# Substitutions in a minibinder against an Asgard flavodoxin-like protein

Target, a flavodoxin-like domain-containing protein from the Asgard group: MKILITYYSLSGNTEKIATHMKNALENYEVELIKIENLDSSLIKDYDLVLLGSGVYAGSVHKSVKKLIKNIEVFPPKFALFDTHSSEDAAHHKDAFKKIKKTILGNNCEIVGEFDCLGENKGISEQKQLEQIKNLPEDKQKEAKKQLKRIKGHPNEEDLKKAMEFVRSLI

Starting minibinder: GRSERVRFYARRAREVRTPSELVSLAQEIMEDARRVDDDDDDDDDEFYDVLYEVEDDGEFNFQFMIFFDFLYNIFSSRQ

Binder helix 3 lies along the target's Y56–K65 stretch. Helix 4 runs past target L10, S85 and H91 and against N120–Q146, while helix 2 meets target N134 and L135. All structures and binding effects here are computed, not measured.

## Helix 4 and its neighbors

The first design combines Q27R, D40G, F62P and F67M. Binder Q27 grazes target P136, D40 has no steady contact, F62 rests on target L10, S11, K121 and G122, and F67 on Q131. These substitutions leave a stronger predicted binder and are kept. P62 retains only target L10, while M67 reaches I123, Q128 and Q131. Flexible methionine may fit this surface better, though its effect is not isolated.

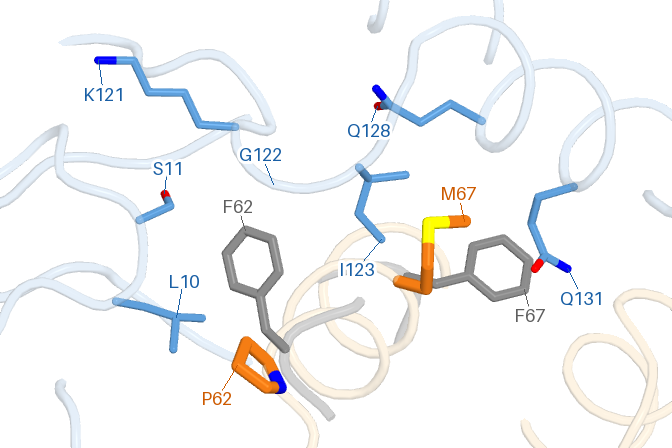
F62P and F67M near target L10, I123 and Q131, with old side chains gray, new ones orange and target residues blue. The close-ups each come from a single predicted structure, whose polar contacts are dashed; the text goes by what most predictions agree on, which may be fewer bonds.

Next come M67I, D69M and F70L. Besides those M67 contacts, binder D69 hydrogen-bonds to target S85 and the A57 backbone, and F70 packs against I132, A143 and Q146. With these substitutions, predicted affinity falls sharply, and no reliable binding pose emerges. Methionine at 69 cannot replace aspartate's hydrogen bonds, which is one possible cause.

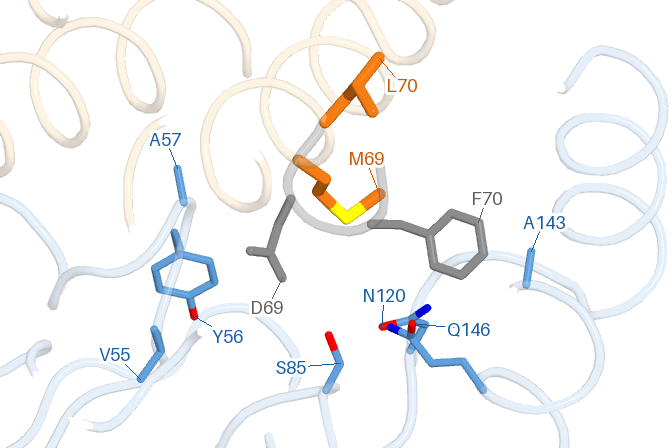
D69M and F70L, overlaid on the earlier pose, near target A57, S85 and A143.

F47H and F70N replace two binder rings, one brushing target A57 and the other against I132, A143 and Q146. The model suggests that affinity stays about where it was, and neither is kept. H47 hydrogen-bonds to the target's A57 backbone, and N70 to N120 and Q131. These bonds may offset the lost packing.

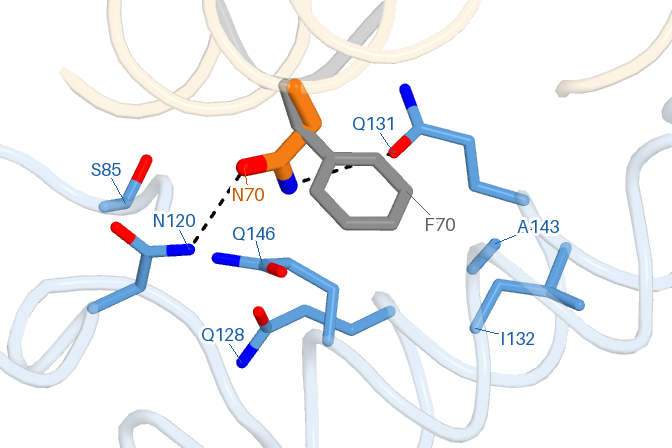
F70N with target N120, Q131, I132 and A143.

Y52Q, Q63I, I74E and R78I come together. Binder Y52 lies on target H61 and K62, Q63 hydrogen-bonds to G122 and K127, I74 packs against L135, K139 and A143, and R78 has no lasting contact. The result is a much weaker predicted binder, with no dependable pose. Lost hydrogen bonds at 63 or a charge in the packing site at 74 could be responsible.

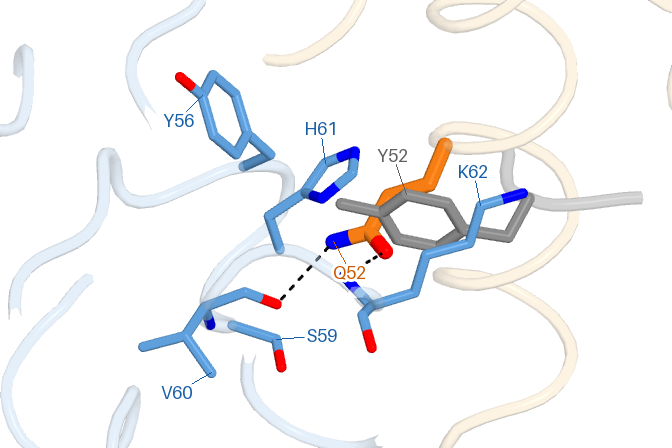
Y52Q beside target H61 and K62.

## Loop charges and the target's A57 backbone

L22I, D56E and L71N alter two binder leucines that skim target Q131 and an aspartate paired with target K62. When you put them in, predicted affinity drops steeply and the pose becomes uncertain. Such light contacts and a preserved charge do not explain the drop.

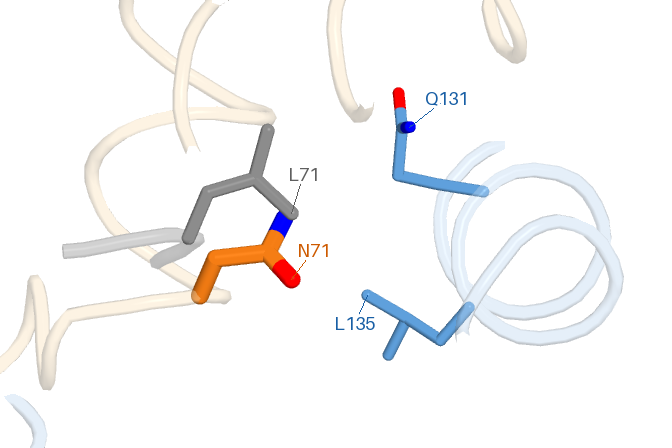
L71N, overlaid on the earlier pose, near target Q131 and L135.

D41W, D44Y and D56W replace binder aspartates that form salt bridges with target K97, K65 and K62, respectively. The model suggests lower affinity than before. None of the new rings holds a steady contact, so these lysines probably prefer acidic partners.

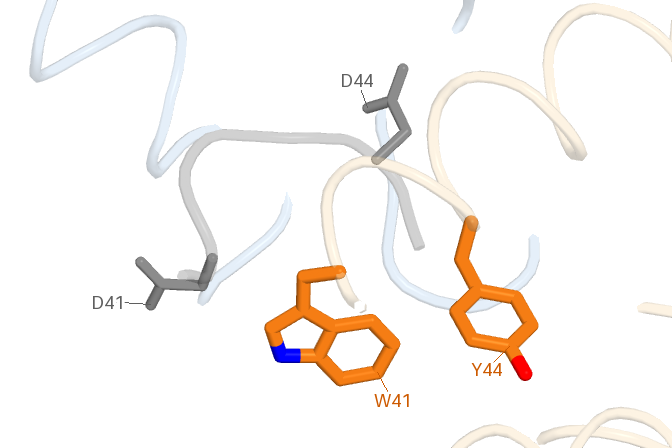
D41W and D44Y, with the old binder overlaid on the new pose and no target residue close enough to draw.

The next pair is F47W and D69N. Binder F47 grazes target A57, while D69 touches Y56 and hydrogen-bonds to A57 and S85. The pair leaves a stronger predicted binder and is carried forward. W47 still only grazes, but N69 bonds to the target backbone at both V55 and A57, giving up S85. Asparagine can donate hydrogen bonds as well as accept them, which may suit this loop.

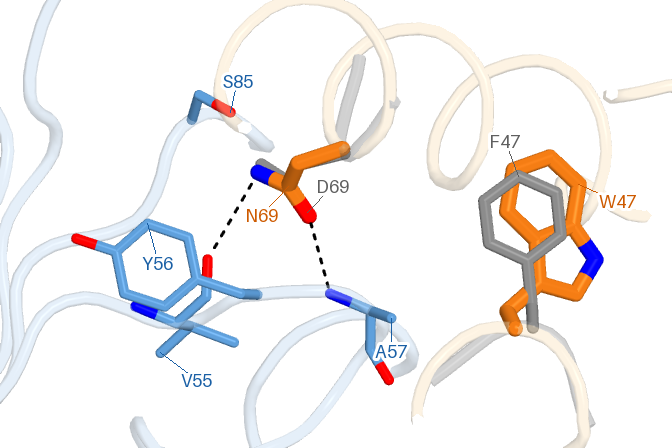
D69N and F47W with target V55, Y56, A57 and S85.

## Along the target's Q131 and A143 helices

D43S, I74R and Q79E follow. Binder D43 pairs with target K65, I74 packs against K139, E142 and A143, and Q79 brushes E142. With these in place, computed affinity falls far, and no convincing pose remains. Both the lost salt bridge and the new charge at 74 are plausible causes.

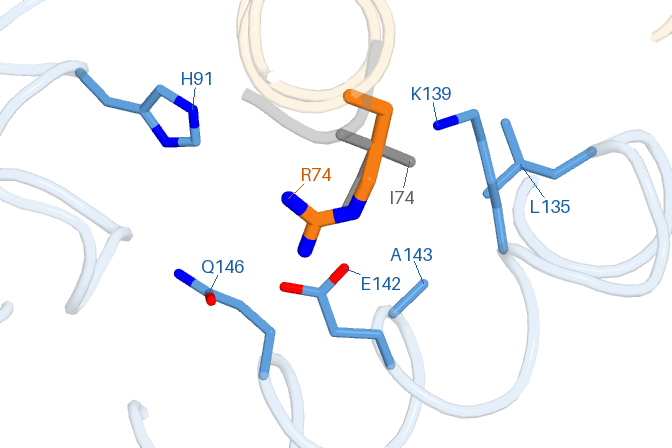
I74R among target K139, E142 and A143.

L22A and M67G shorten binder side chains that touch target Q131, lightly for L22 and together with I123 and Q128 for M67. The model suggests much lower affinity and cannot place the binder reliably. Glycine removes the side-chain packing and may also loosen helix 4.

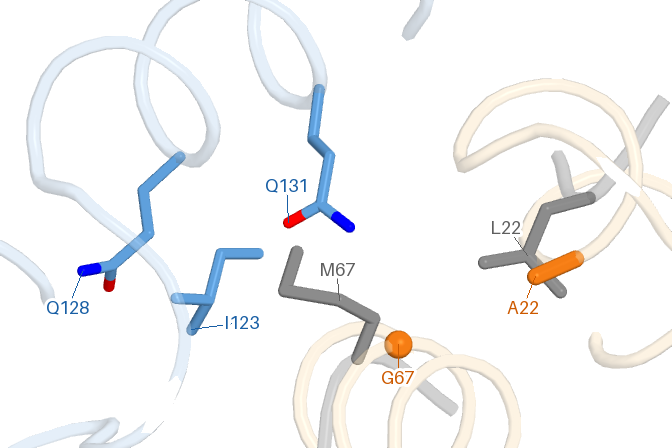
M67G and L22A near target I123, Q128 and Q131.

Y52W and F70R change the binder's contacts with target H61 and K62, and with I132 and A143. They leave a far weaker predicted binder without a settled pose. Since asparagine was tolerated at 70, size or charge seems a likelier problem than polarity, though tryptophan may also crowd position 52.

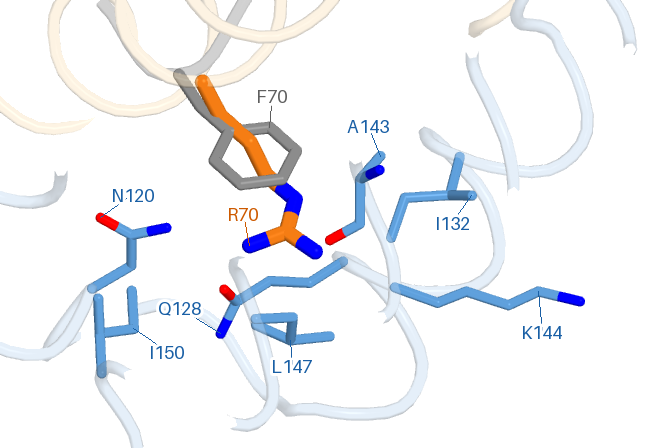
F70R, overlaid on the earlier pose, near target I132, A143 and L147.

P19N, E55Q, N73L and I74K are tried together. Binder P19 touches target Q131 and N134, E55 bonds to H61 and K62, N73 bonds to S85 and H91, and I74 sits against K139, E142 and A143. Once they are in, predicted affinity plunges and no pose is trustworthy. A charge at 74 again accompanies a large loss, but never as the sole substitution.

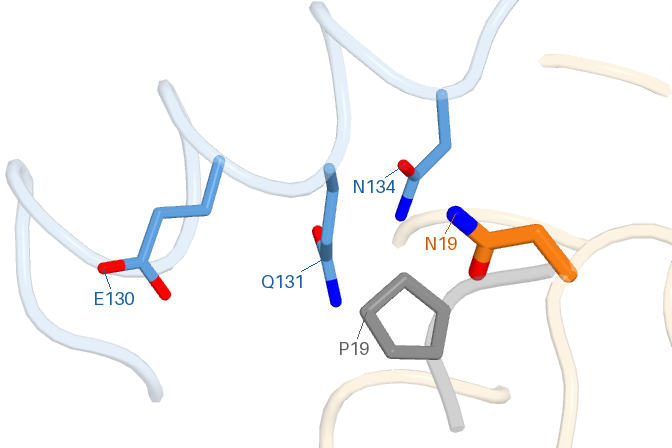
P19N beside target E130, Q131 and N134.

## Helix 3 and the interface rim

D45N, Y52M and N73I act on three patches. Binder D45 grazes target A57, Y52 rests on H61 and K62, and N73 hydrogen-bonds to S85 and H91. The model suggests higher affinity, making this the best design so far. N45 bonds to the target's A57 backbone, M52 keeps the packing and adds a backbone bond to K62, and I73 packs against S85, S86 and H91. Hydrogen bonds at 73 thus appear dispensable, though the three substitutions share the credit.

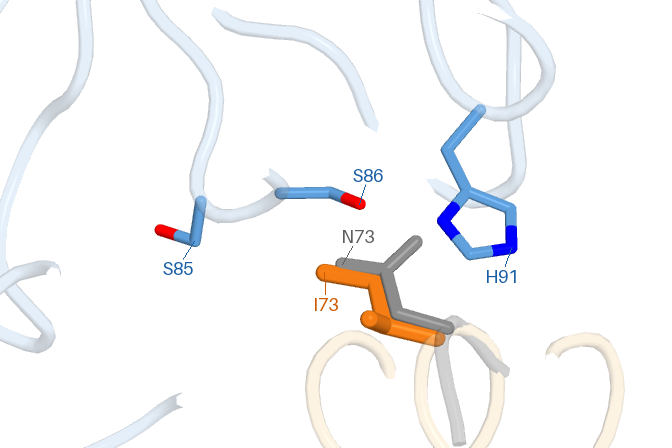
N73I with target S85, S86 and H91.

F60V, M65F and I74W come next. Binder F60 and M65 both touch target L10, M65 also meets Y56, and I74 contacts K139, A143 and Q146. The set leaves a weaker predicted binder. F65 keeps its partners and W74 spreads onto target L135 and E142, but V60 and P62 lose L10. Uncovering that leucine may outweigh the added contacts.

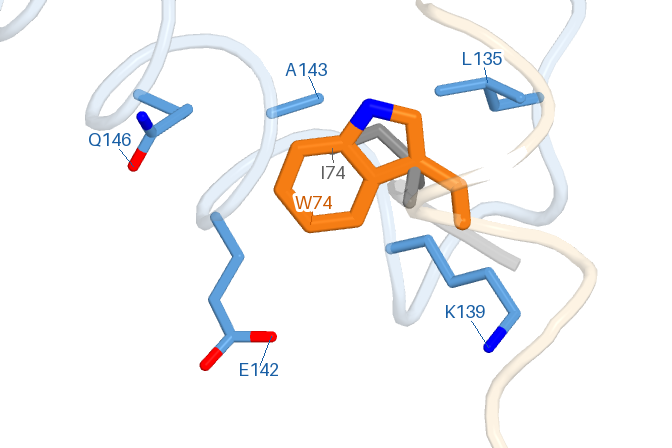
I74W among target L135, K139, E142, A143 and Q146.

S20A, V23S and W47F change two binder residues resting on target N134, with V23 also on L135, and one grazing A57. When you put them in, predicted affinity rises, and all are kept. A20 only brushes target N134, the restored F47 packs against A57, and S23 hydrogen-bonds to Q131 and the N134 backbone. A small hydroxyl plausibly suits this polar rim.

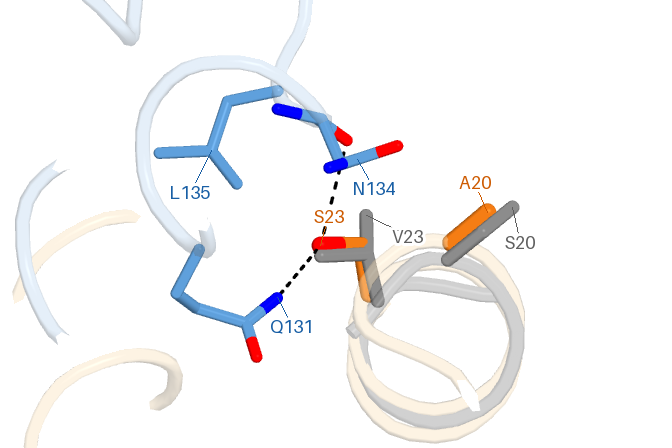
V23S and S20A with target Q131, N134 and L135.

V36L and M52E alter one binder residue with no steady contact and one spanning target Y56, H61 and K62. The model suggests that affinity ends up lower. L36 gains no contact, and E52 keeps only target K62. Despite the nearby lysine, this position seems to favor methionine's nonpolar packing over a charge.

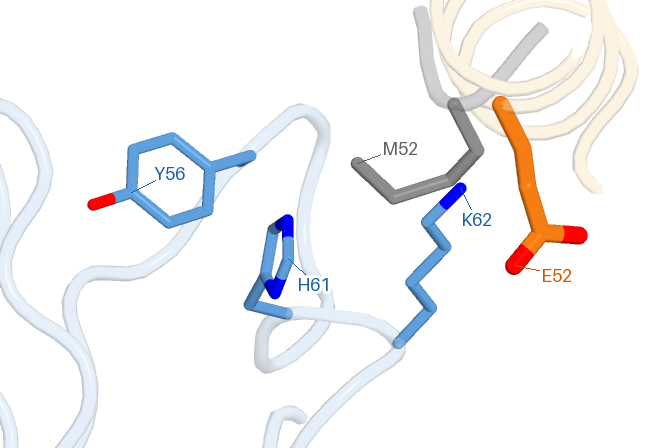
M52E near target Y56, H61 and K62.

Another design combines P19L, P62Y, Y72D and S77N. Binder P19 contacts target E130, Q131 and N134, P62 touches L10, Y72 lies on A57, and S77 skims H91 and E142. They leave a much weaker predicted binder. Y62 keeps target L10, but L19 retains only Q131, D72 merely grazes A57 and H91, and N77 has no steady partner. Thinner packing at 19 and 72 may explain the loss.

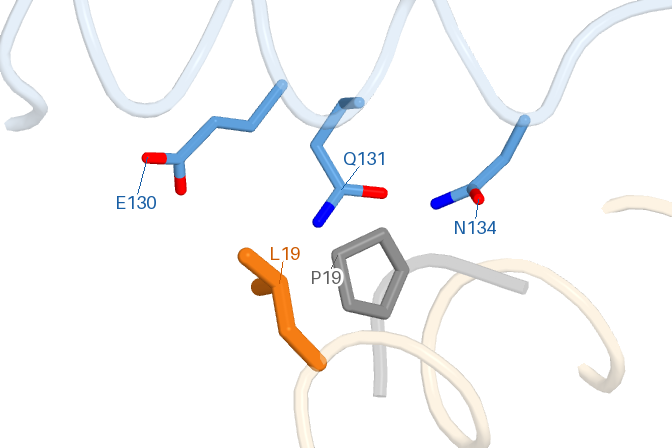
P19L beside target E130, Q131 and N134.

## The whole interface

The best design overall carries S20A, V23S, Q27R, D40G, D45N, Y52M, F62P, F67M, D69N and N73I. It has a confidently modelled interface and is predicted to bind far better than the start.

Final sequence: GRSERVRFYARRAREVRTPAELSSLAREIMEDARRVDDDGDDDDNEFYDVLMEVEDDGEFNPQFMIMFNFLYIIFSSRQ

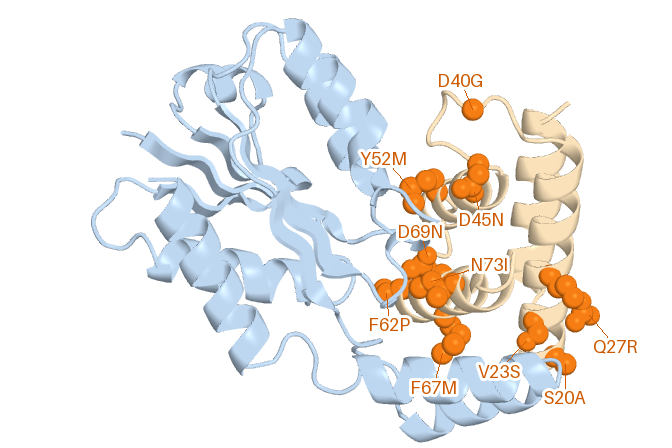
The final complex, with the target pale blue, the binder pale orange and side chains that differ from the start as orange spheres.

The predictions favor a largely nonpolar face on binder helix 4, with M67 against target I123 and Q131, F70 against I132 and A143, I73 against S85 and S86, and I74 against K139–Q146. Binder F60, P62, M65 and I66 cover target L10, and M52 spans Y56, H61 and K62.

Around this packing, they favor neutral hydrogen-bonding side chains: binder N45 and N69 for the target's A57 backbone, Y48 for V60 and K62, and S23, near P19, for Q131 and N134. Acids at binder 43, 44 and 56 meet target K65 and K62.

They disfavor charges at binder 52, 70 and 74, glycine at 67, replacing P19, and swapping the lysine-paired aspartates for aromatics. Because every design changes several residues, each preference remains an inference.